Target, a cystatin-A2-like protein from Hyperolius riggenbachi (possibly a single domain of it): MAAETTTEKRCPSAKPHVVGGFGEEHPANKAVEDACHAVKTDFQKKSGENVAMFHPVSYKSQVVSGTNYLIKVDCGSGSYAHIKVHVPLPHAKEQHPTLLSFKLHKKEEDPLVPFEQPVLDV

Starting nanobody, numbered sequentially along the chain: QVQLVESGGGLVQAGGSLRLACIASGRSISEYSVAWFRQAPGKEREFVAAIQAFDGSTYYGESVKGRFTISRDNAKNTVYLQMNRLKPEDTAVYFCAAAEGYSPRPSSQDFYDFWGQGTQVTVSS

Predicted complex (target, then binder):
């Protein structure tokens, strides 16, 4: 009886560290849309740009104390931003999503590449 | 996309001064966060100084604070690093790097997308 099952629960094998500690890219979902909505005003202040559109297209995520999202955002007129947003745990005293960092004037086809190593929470 | 060329490196006596320039072309440097990093032989690359896009906030590594000044001249599309009271320990290749964006940790090399070729600074005793 050869048990050639390669399927294991959690981390079944050692894998190369992903740069920035973010997982694979996924289409935007409700959580990511809510995160973008929460930080849009801060993004406009810090970037000095008013955007008519701020629609997340895709994201990568990283589990911390809460979740860090790296999001590709359609800003309209063929211009995209890559933004990093921290969403705290649901039971944390500080429940507001926080805009961490961003890159501007990306193209739709620019890959969503992690930048900056994650900051340790608490 | 932006291209960066460093200049102003050379040989200088300890205690002397030198001014490096990071000259940008292709895009306006004011839209970029710009940093200087340095690397001595056999050592890891070290953060020196940064100036953020838009608001011009400046940041310095502990070993250079008080001696080095980063500044930006938008008319010349150039970021400068004024280096005063130079020490032999400042001997390194100095690189400028740029990113179009914002970061609360401008010392993180992963933030910068565009890099110059580097300029050698040698401080003799």

All structures and outcomes here are computed predictions, without experimental confirmation.

## Variant 1

Glu100Tyr/Pro104Thr/Asp110Ser alters the binder's CDR3. Glu100 hydrogen-bonds to the target's Leu104 backbone and His105, Pro104 only grazes the target, and Asp110 rests against target Phe115.

Following these mutations, the binder is predicted to bind more strongly, and this becomes the working design. Tyr100 keeps both bonds and adds packing on target Leu104, while Ser110 bonds to the backbone of target Glu116. Thr104 pairs backbones with target Leu100 and adds a side-chain hydrogen bond. Proline has no backbone NH to donate, so replacing it plausibly helps CDR3 lie along this strand.

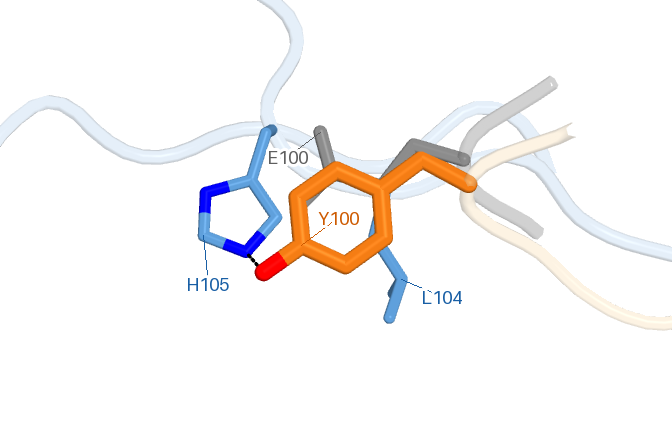
Glu100Tyr beside target Leu104 and His105, with the old side chain gray, the new one orange and target residues blue. Dashes in these pictures mark polar contacts in a single prediction; the text counts only contacts that most of the models share.

## Variant 2

In Tyr102Phe/Thr104Val/Phe111Tyr, Tyr102 starts against target Lys46 and Phe102, Thr104 against target Leu100, and Phe111 against target Lys103, Phe115 and Glu116.

This variant is predicted to show weaker binding than the working design, and is dropped. Binder Phe102 keeps the tyrosine's contacts, and Tyr111 adds a bond to the backbone of target Phe102. Val104, lacking a hydroxyl, loses the side-chain bond to target Leu100. That may explain the decline, though any of the three mutations could contribute.

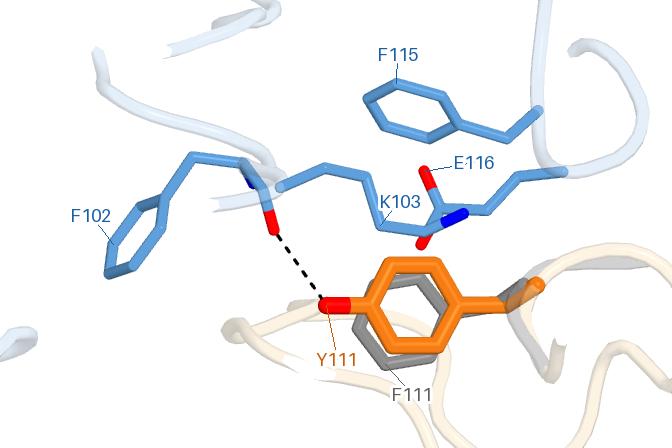
Phe111Tyr with target Phe102, Lys103, Phe115 and Glu116.

## Variant 3

Gln52Arg/Ala99Ser/Tyr100Glu changes a CDR2 residue with no lasting target contact, an alanine against target Lys103, and the tyrosine on target Leu104 and His105.

Against the working design, predicted binding is stronger, and all three mutations carry forward. Arg52 stays clear of the target, Ser99 only brushes Lys103, and Glu100 keeps both hydrogen bonds, suggesting that the ring is dispensable. Elsewhere, Ser110 moves its bond from target Glu116 to the Phe115 backbone, with which binder Phe111 now also pairs. The mutated residues' own contacts do not explain the gain.

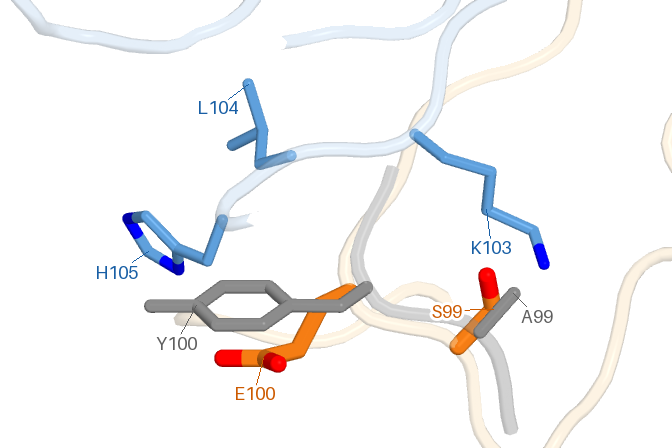
Tyr100Glu and Ala99Ser with target Lys103, Leu104 and His105.

## Variant 4

Tyr102Trp/Ser110Ile replaces the ring lying against target Lys46 and Phe102, and the serine bonded to the backbone of target Phe115.

The pair is likely an improvement in predicted binding, and joins the working design. Trp102 keeps the tyrosine's packing and its backbone pairing with target Phe102. Ile110 gives up the hydrogen bond and packs on target Phe115 and Glu116. Binder Phe54 also reaches target Gly48, and Ser108 bonds to the backbone of target Gln117. Both new side chains probably bury more nonpolar surface, but their contributions cannot be separated.

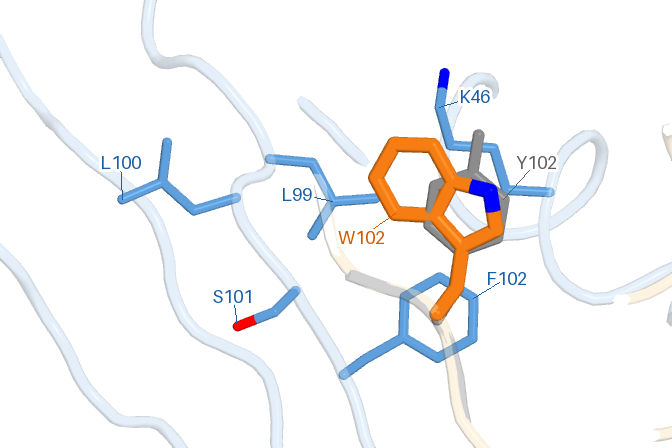
Tyr102Trp near target Lys46 and Phe102, with the old binder laid onto the new pose.

## Variant 5

Trp102Phe/Ile110Glu/Phe111Tyr changes the tryptophan on target Lys46 and Phe102, the isoleucine on target Phe115 and Glu116, and the phenylalanine on target Lys103 and Phe115.

When these enter the working design, predicted binding declines sharply, so they are discarded. The rings at 102 and 111 keep their partners, and Tyr111 again bonds to the backbone of target Phe102. Glu110 hardly reaches target Phe115, and Ser108 loses target Glu116 and Gln117. Reduced nonpolar cover and an acid near target Glu116 are plausible causes.

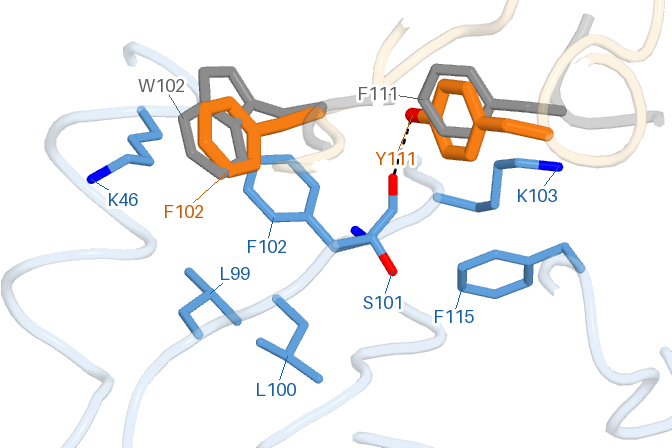
Phe111Tyr and Trp102Phe with target Lys46, Phe102, Lys103 and Phe115.

## Variant 6

Glu100Asp/Arg105Lys shortens the acid bonded to target Leu104 and His105, and swaps an arginine that skims target Glu116 and Val119.

The pair appears to have no real effect on predicted binding, and the working design stands. Asp100 keeps both hydrogen bonds and packs on both target residues, while Lys105 remains peripheral. Preserving charge and bonding seems sufficient here.

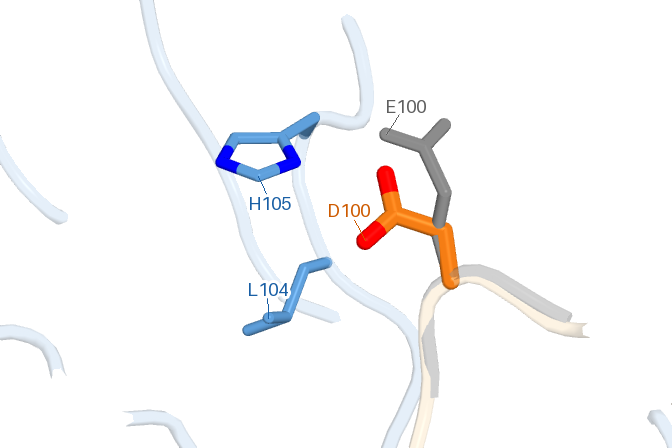
Glu100Asp with target Leu104 and His105.

## Variant 7

Glu100Ser/Gly101Trp replaces that same acid and the neighboring glycine, which makes only glancing contact with target Phe102 and Lys103.

Following these mutations, predicted binding is much weaker, and neither is kept. Trp101 packs against a patch including target His82, Lys103 and Phe115, but the binder shifts. Ser100 bonds to target Lys103 in place of Leu104 and His105, and Ser108 loses its contacts. The bulky indole probably pushes CDR3 out of its fit along the strand.

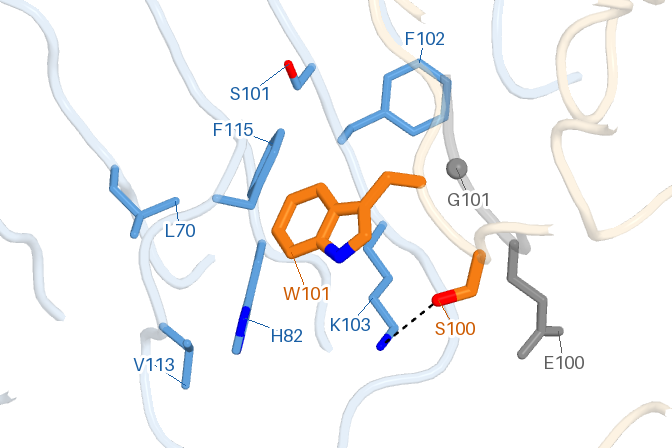
Gly101Trp and Glu100Ser with target His82, Ser101, Phe102, Lys103 and Phe115.

## Variant 8

In Glu100Tyr/Ile110Asp/Phe111Tyr, Glu100 starts bonded to target Leu104 and His105, Ile110 packed on target Phe115 and Glu116, and Phe111 on target Lys103 and Phe115.

This variant is expected to show weaker binding than the working design, and is set aside. The pose moves, and Tyr100 makes no bond to target His105. Asp110 bonds to the backbone of target Glu116 and Gln117, while Tyr111 gains its bond to target Phe102 but loses backbone pairing with Phe115. The new polar contacts apparently fail to compensate. Tyr111 has now featured in three declines, though never alone.

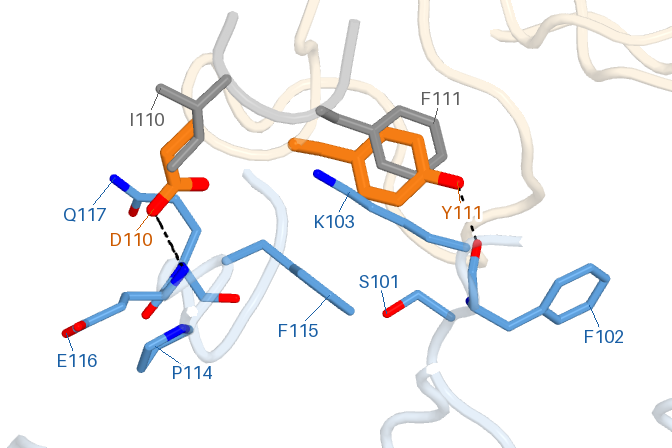
Phe111Tyr and Ile110Asp with target Phe102, Lys103, Phe115, Glu116 and Gln117.

## Variant 9

Phe54Leu/Gly101Arg/Thr104Ser changes the CDR2 ring on target Ser47 and Gly48, the glycine beside target Lys103, and the threonine bonded to target Leu100.

Against the working design, predicted binding is far weaker, and the variant is dropped. Ser104 preserves the threonine's contacts, and Leu54 touches target Ser47, Phe102 and Leu104. Arg101 puts positive charge next to target Lys103. In the shifted pose, Glu100 forms a salt bridge with that lysine and abandons target Leu104 and His105. As with tryptophan, bulk at 101 seems disruptive, here perhaps worsened by repulsion.

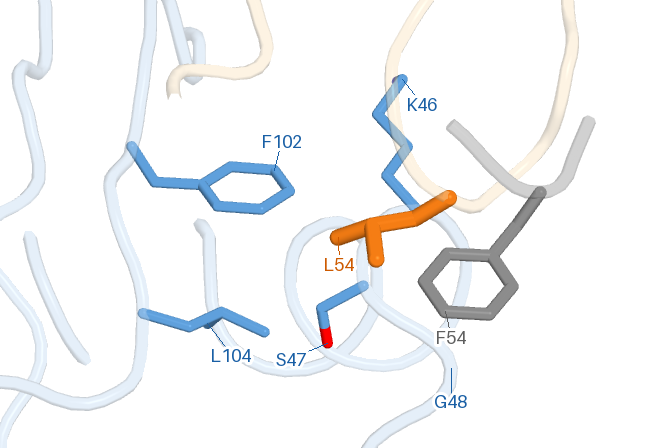
Phe54Leu with target Ser47, Gly48, Phe102 and Leu104.

## Variant 10

Arg105Leu/Phe111Glu/Asp113Gln replaces the peripheral arginine, the ring on target Lys103 and Phe115, and the aspartate that forms a salt bridge with that lysine.

The combination is likely a major setback for predicted binding, and is rejected. Leu105 makes no lasting contact, Glu111 sits near the like-charged target Glu116, and Gln113 only brushes target Phe115 and Gln117. The binder shifts, breaking Glu100's hydrogen bonds. Losing both the ring and the acid around target Lys103 probably removes a central anchor.

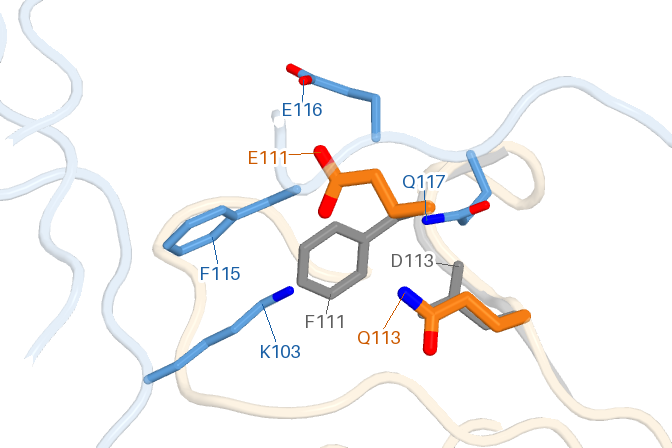
Phe111Glu and Asp113Gln with target Lys103, Phe115, Glu116 and Gln117, the old binder laid onto the new pose.

## Variant 11

Arg105Ser/Asp113Trp changes the arginine skimming target Glu116 and Val119, and the aspartate paired with target Lys103.

When these enter the working design, predicted binding falls steeply, so neither stays. The binder adopts a different pose, with Ser105 off the target and Trp113 contacting target Thr5, Thr7 and Phe115 through Gln117. Since Arg105 contributes little contact, the lost salt bridge and added bulk at 113 are the likelier causes.

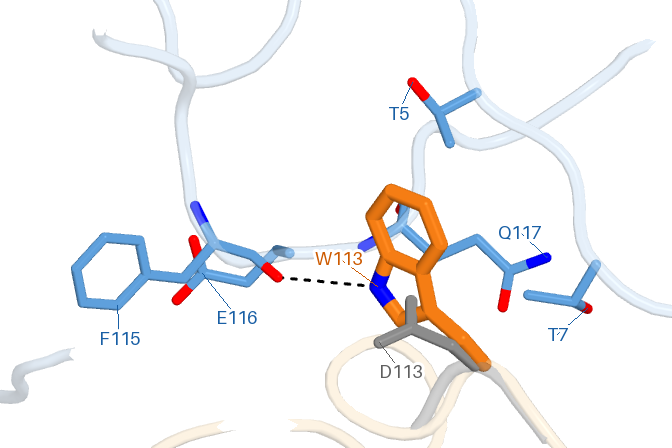
Asp113Trp with target Thr5, Thr7, Phe115, Glu116 and Gln117, the old binder laid onto the new pose.

## Variant 12

Phe54Arg/Glu100Tyr/Phe111Ala alters the residues lying on target Ser47 and Gly48, on Leu104 and His105, and on Lys103 and Phe115, respectively.

Together they appear to impair predicted binding severely, and are discarded. No reliable pose emerges, so new contacts cannot be assigned. Tyr100 is accommodated in variant 1, which points toward the loss of one or both phenylalanines.

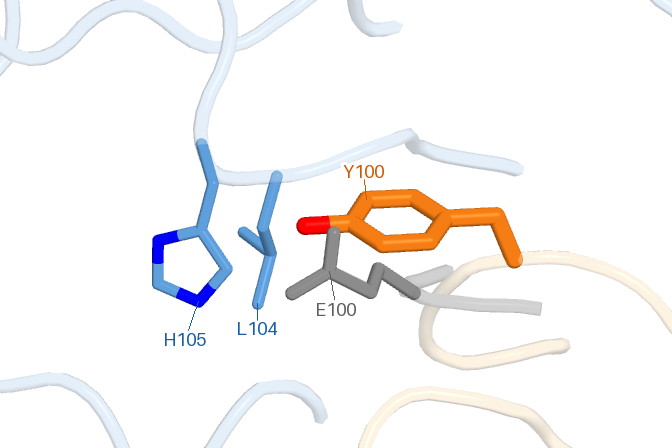
Glu100Tyr with target Leu104 and His105.

## Variant 13

Trp102Asp/Ser108Gln/Gln109Ser replaces the tryptophan on target Lys46 and Phe102, the serine contacting target Glu116 and Gln117, and a glutamine with no lasting contact.

Following these mutations, predicted binding is far weaker, and the working design is unchanged. The binder's placement is too uncertain to read contacts from. Aspartate might seem to suit target Lys46, but it cannot replace an indole's broad packing surface. The larger residue at 108 may also contribute.

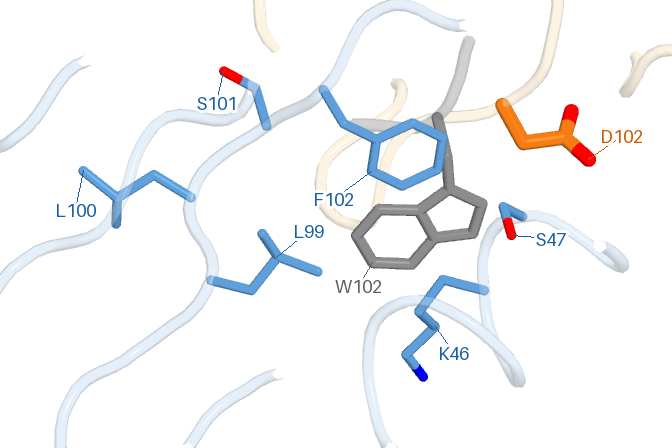
Trp102Asp with target Lys46, Ser47 and Leu99 through Phe102.

## Variant 14

Trp102Tyr/Gln109Pro/Ile110Ser changes the same tryptophan and glutamine, plus the isoleucine on target Phe115 and Glu116.

This variant is predicted to show weaker binding than the working design, and is not kept. Tyr102 retains the tryptophan's partners, Pro109 stays off the target, and Ser110 bonds to the backbone of target Phe115. Ser108 loses its bond to target Gln117. Proline aside, this undoes variant 4, supporting the value of Trp102 and Ile110 as a pair.

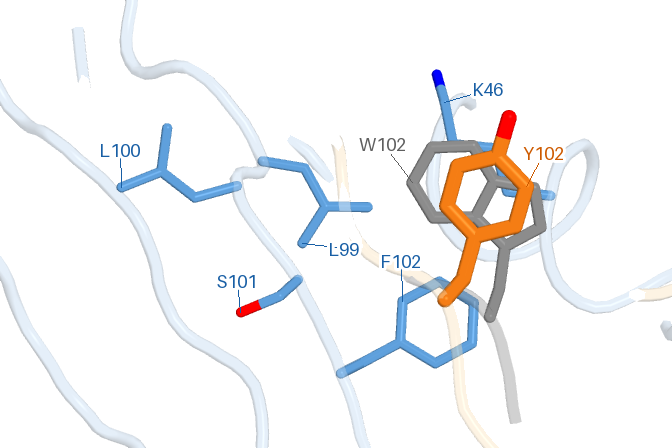
Trp102Tyr with target Lys46 and Leu99 through Phe102.

## Variant 15

In Phe54Tyr/Thr104Leu/Ser108Leu, Phe54 starts on target Ser47 and Gly48, while Thr104 and Ser108 bond to the backbones of target Leu100 and Gln117, respectively.

Against the working design, predicted binding is much weaker, and the variant is dropped. Tyr54 keeps the same partners. Both leucines pack, and backbone pairing at 104 survives, but the other bond to target Leu100 and the bond to Gln117 disappear. Ile110 also loses target Glu116. Small hydroxyl side chains probably suit these stretches of backbone better than nonpolar bulk.

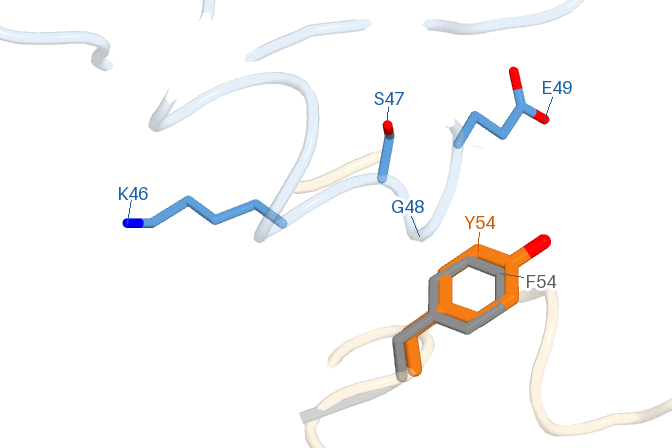
Phe54Tyr with target Lys46 through Glu49.

## Variant 16

Ala53Ser/Phe111Met changes a CDR2 alanine that grazes target Lys46, and the phenylalanine that packs and hydrogen-bonds with target Lys103 and Phe115.

The pair is likely a large setback for predicted binding, and is rejected. The binder shifts, Ser53 makes no lasting contact, and Met111 lies against target Leu100, away from the ring's partners. Ser108 loses its bond to target Gln117. Being nonpolar seems insufficient at 111, where a flat, rigid ring may be needed.

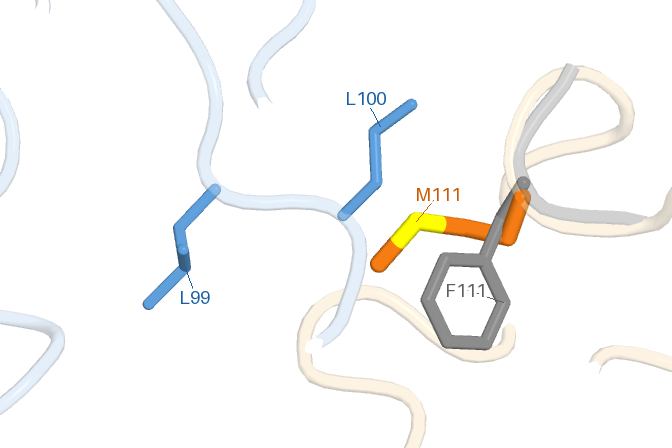
Phe111Met with target Leu99 and Leu100, the old binder laid onto the new pose.

## What the predictions favor

The best design is variant 4, with a confidently modelled interface and much stronger predicted binding than the start. Its net mutations are Gln52Arg/Ala99Ser/Tyr102Trp/Pro104Thr/Asp110Ile.

Final sequence: QVQLVESGGGLVQAGGSLRLACIASGRSISEYSVAWFRQAPGKEREFVAAIRAFDGSTYYGESVKGRFTISRDNAKNTVYLQMNRLKPEDTAVYFCAASEGWSTRPSSQIFYDFWGQGTQVTVSS

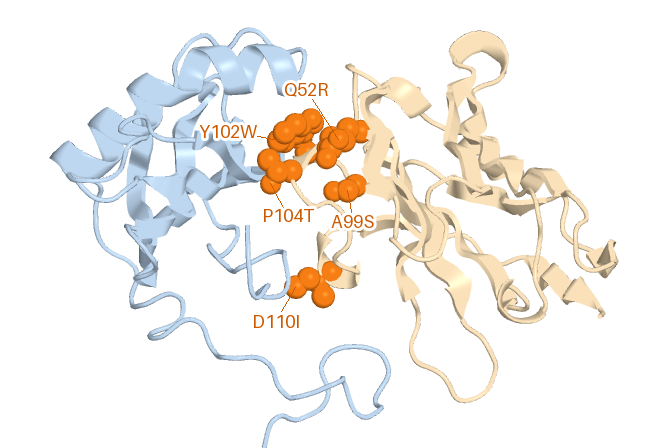
The final complex, with the target pale blue, the binder pale orange and side chains that differ from the start as orange spheres.

The predictions favor a CDR3 whose positions 100, 102 and 104 pair backbones with target Leu104, Phe102 and Leu100. Position 100 suits glutamate or aspartate bonding to target His105, and 101 is best left as glycine. Position 102 favors a large aromatic, preferably tryptophan, against target Lys46 and Phe102. Position 104 favors threonine, whose hydroxyl also reaches the target backbone.

On the return of CDR3, the favored arrangement places Phe111 on target Lys103 and Phe115, Asp113 in a salt bridge with that lysine, and nonpolar Ile110 against target Phe115 and Glu116. Binder Ser103 bonds to target Glu116, and Ser108 to the Gln117 backbone. From CDR2, Phe54 covers target Ser47 and Gly48.

The predictions disfavor bulk at 101, acids at 102, 110 or 111, nonpolar replacements for Thr104 and Ser108, loss of Asp113, and every substitute tried for Phe111. Extra contacts seldom compensate for disturbed backbone pairing. Since every variant combines mutations, these preferences for individual positions remain inferences.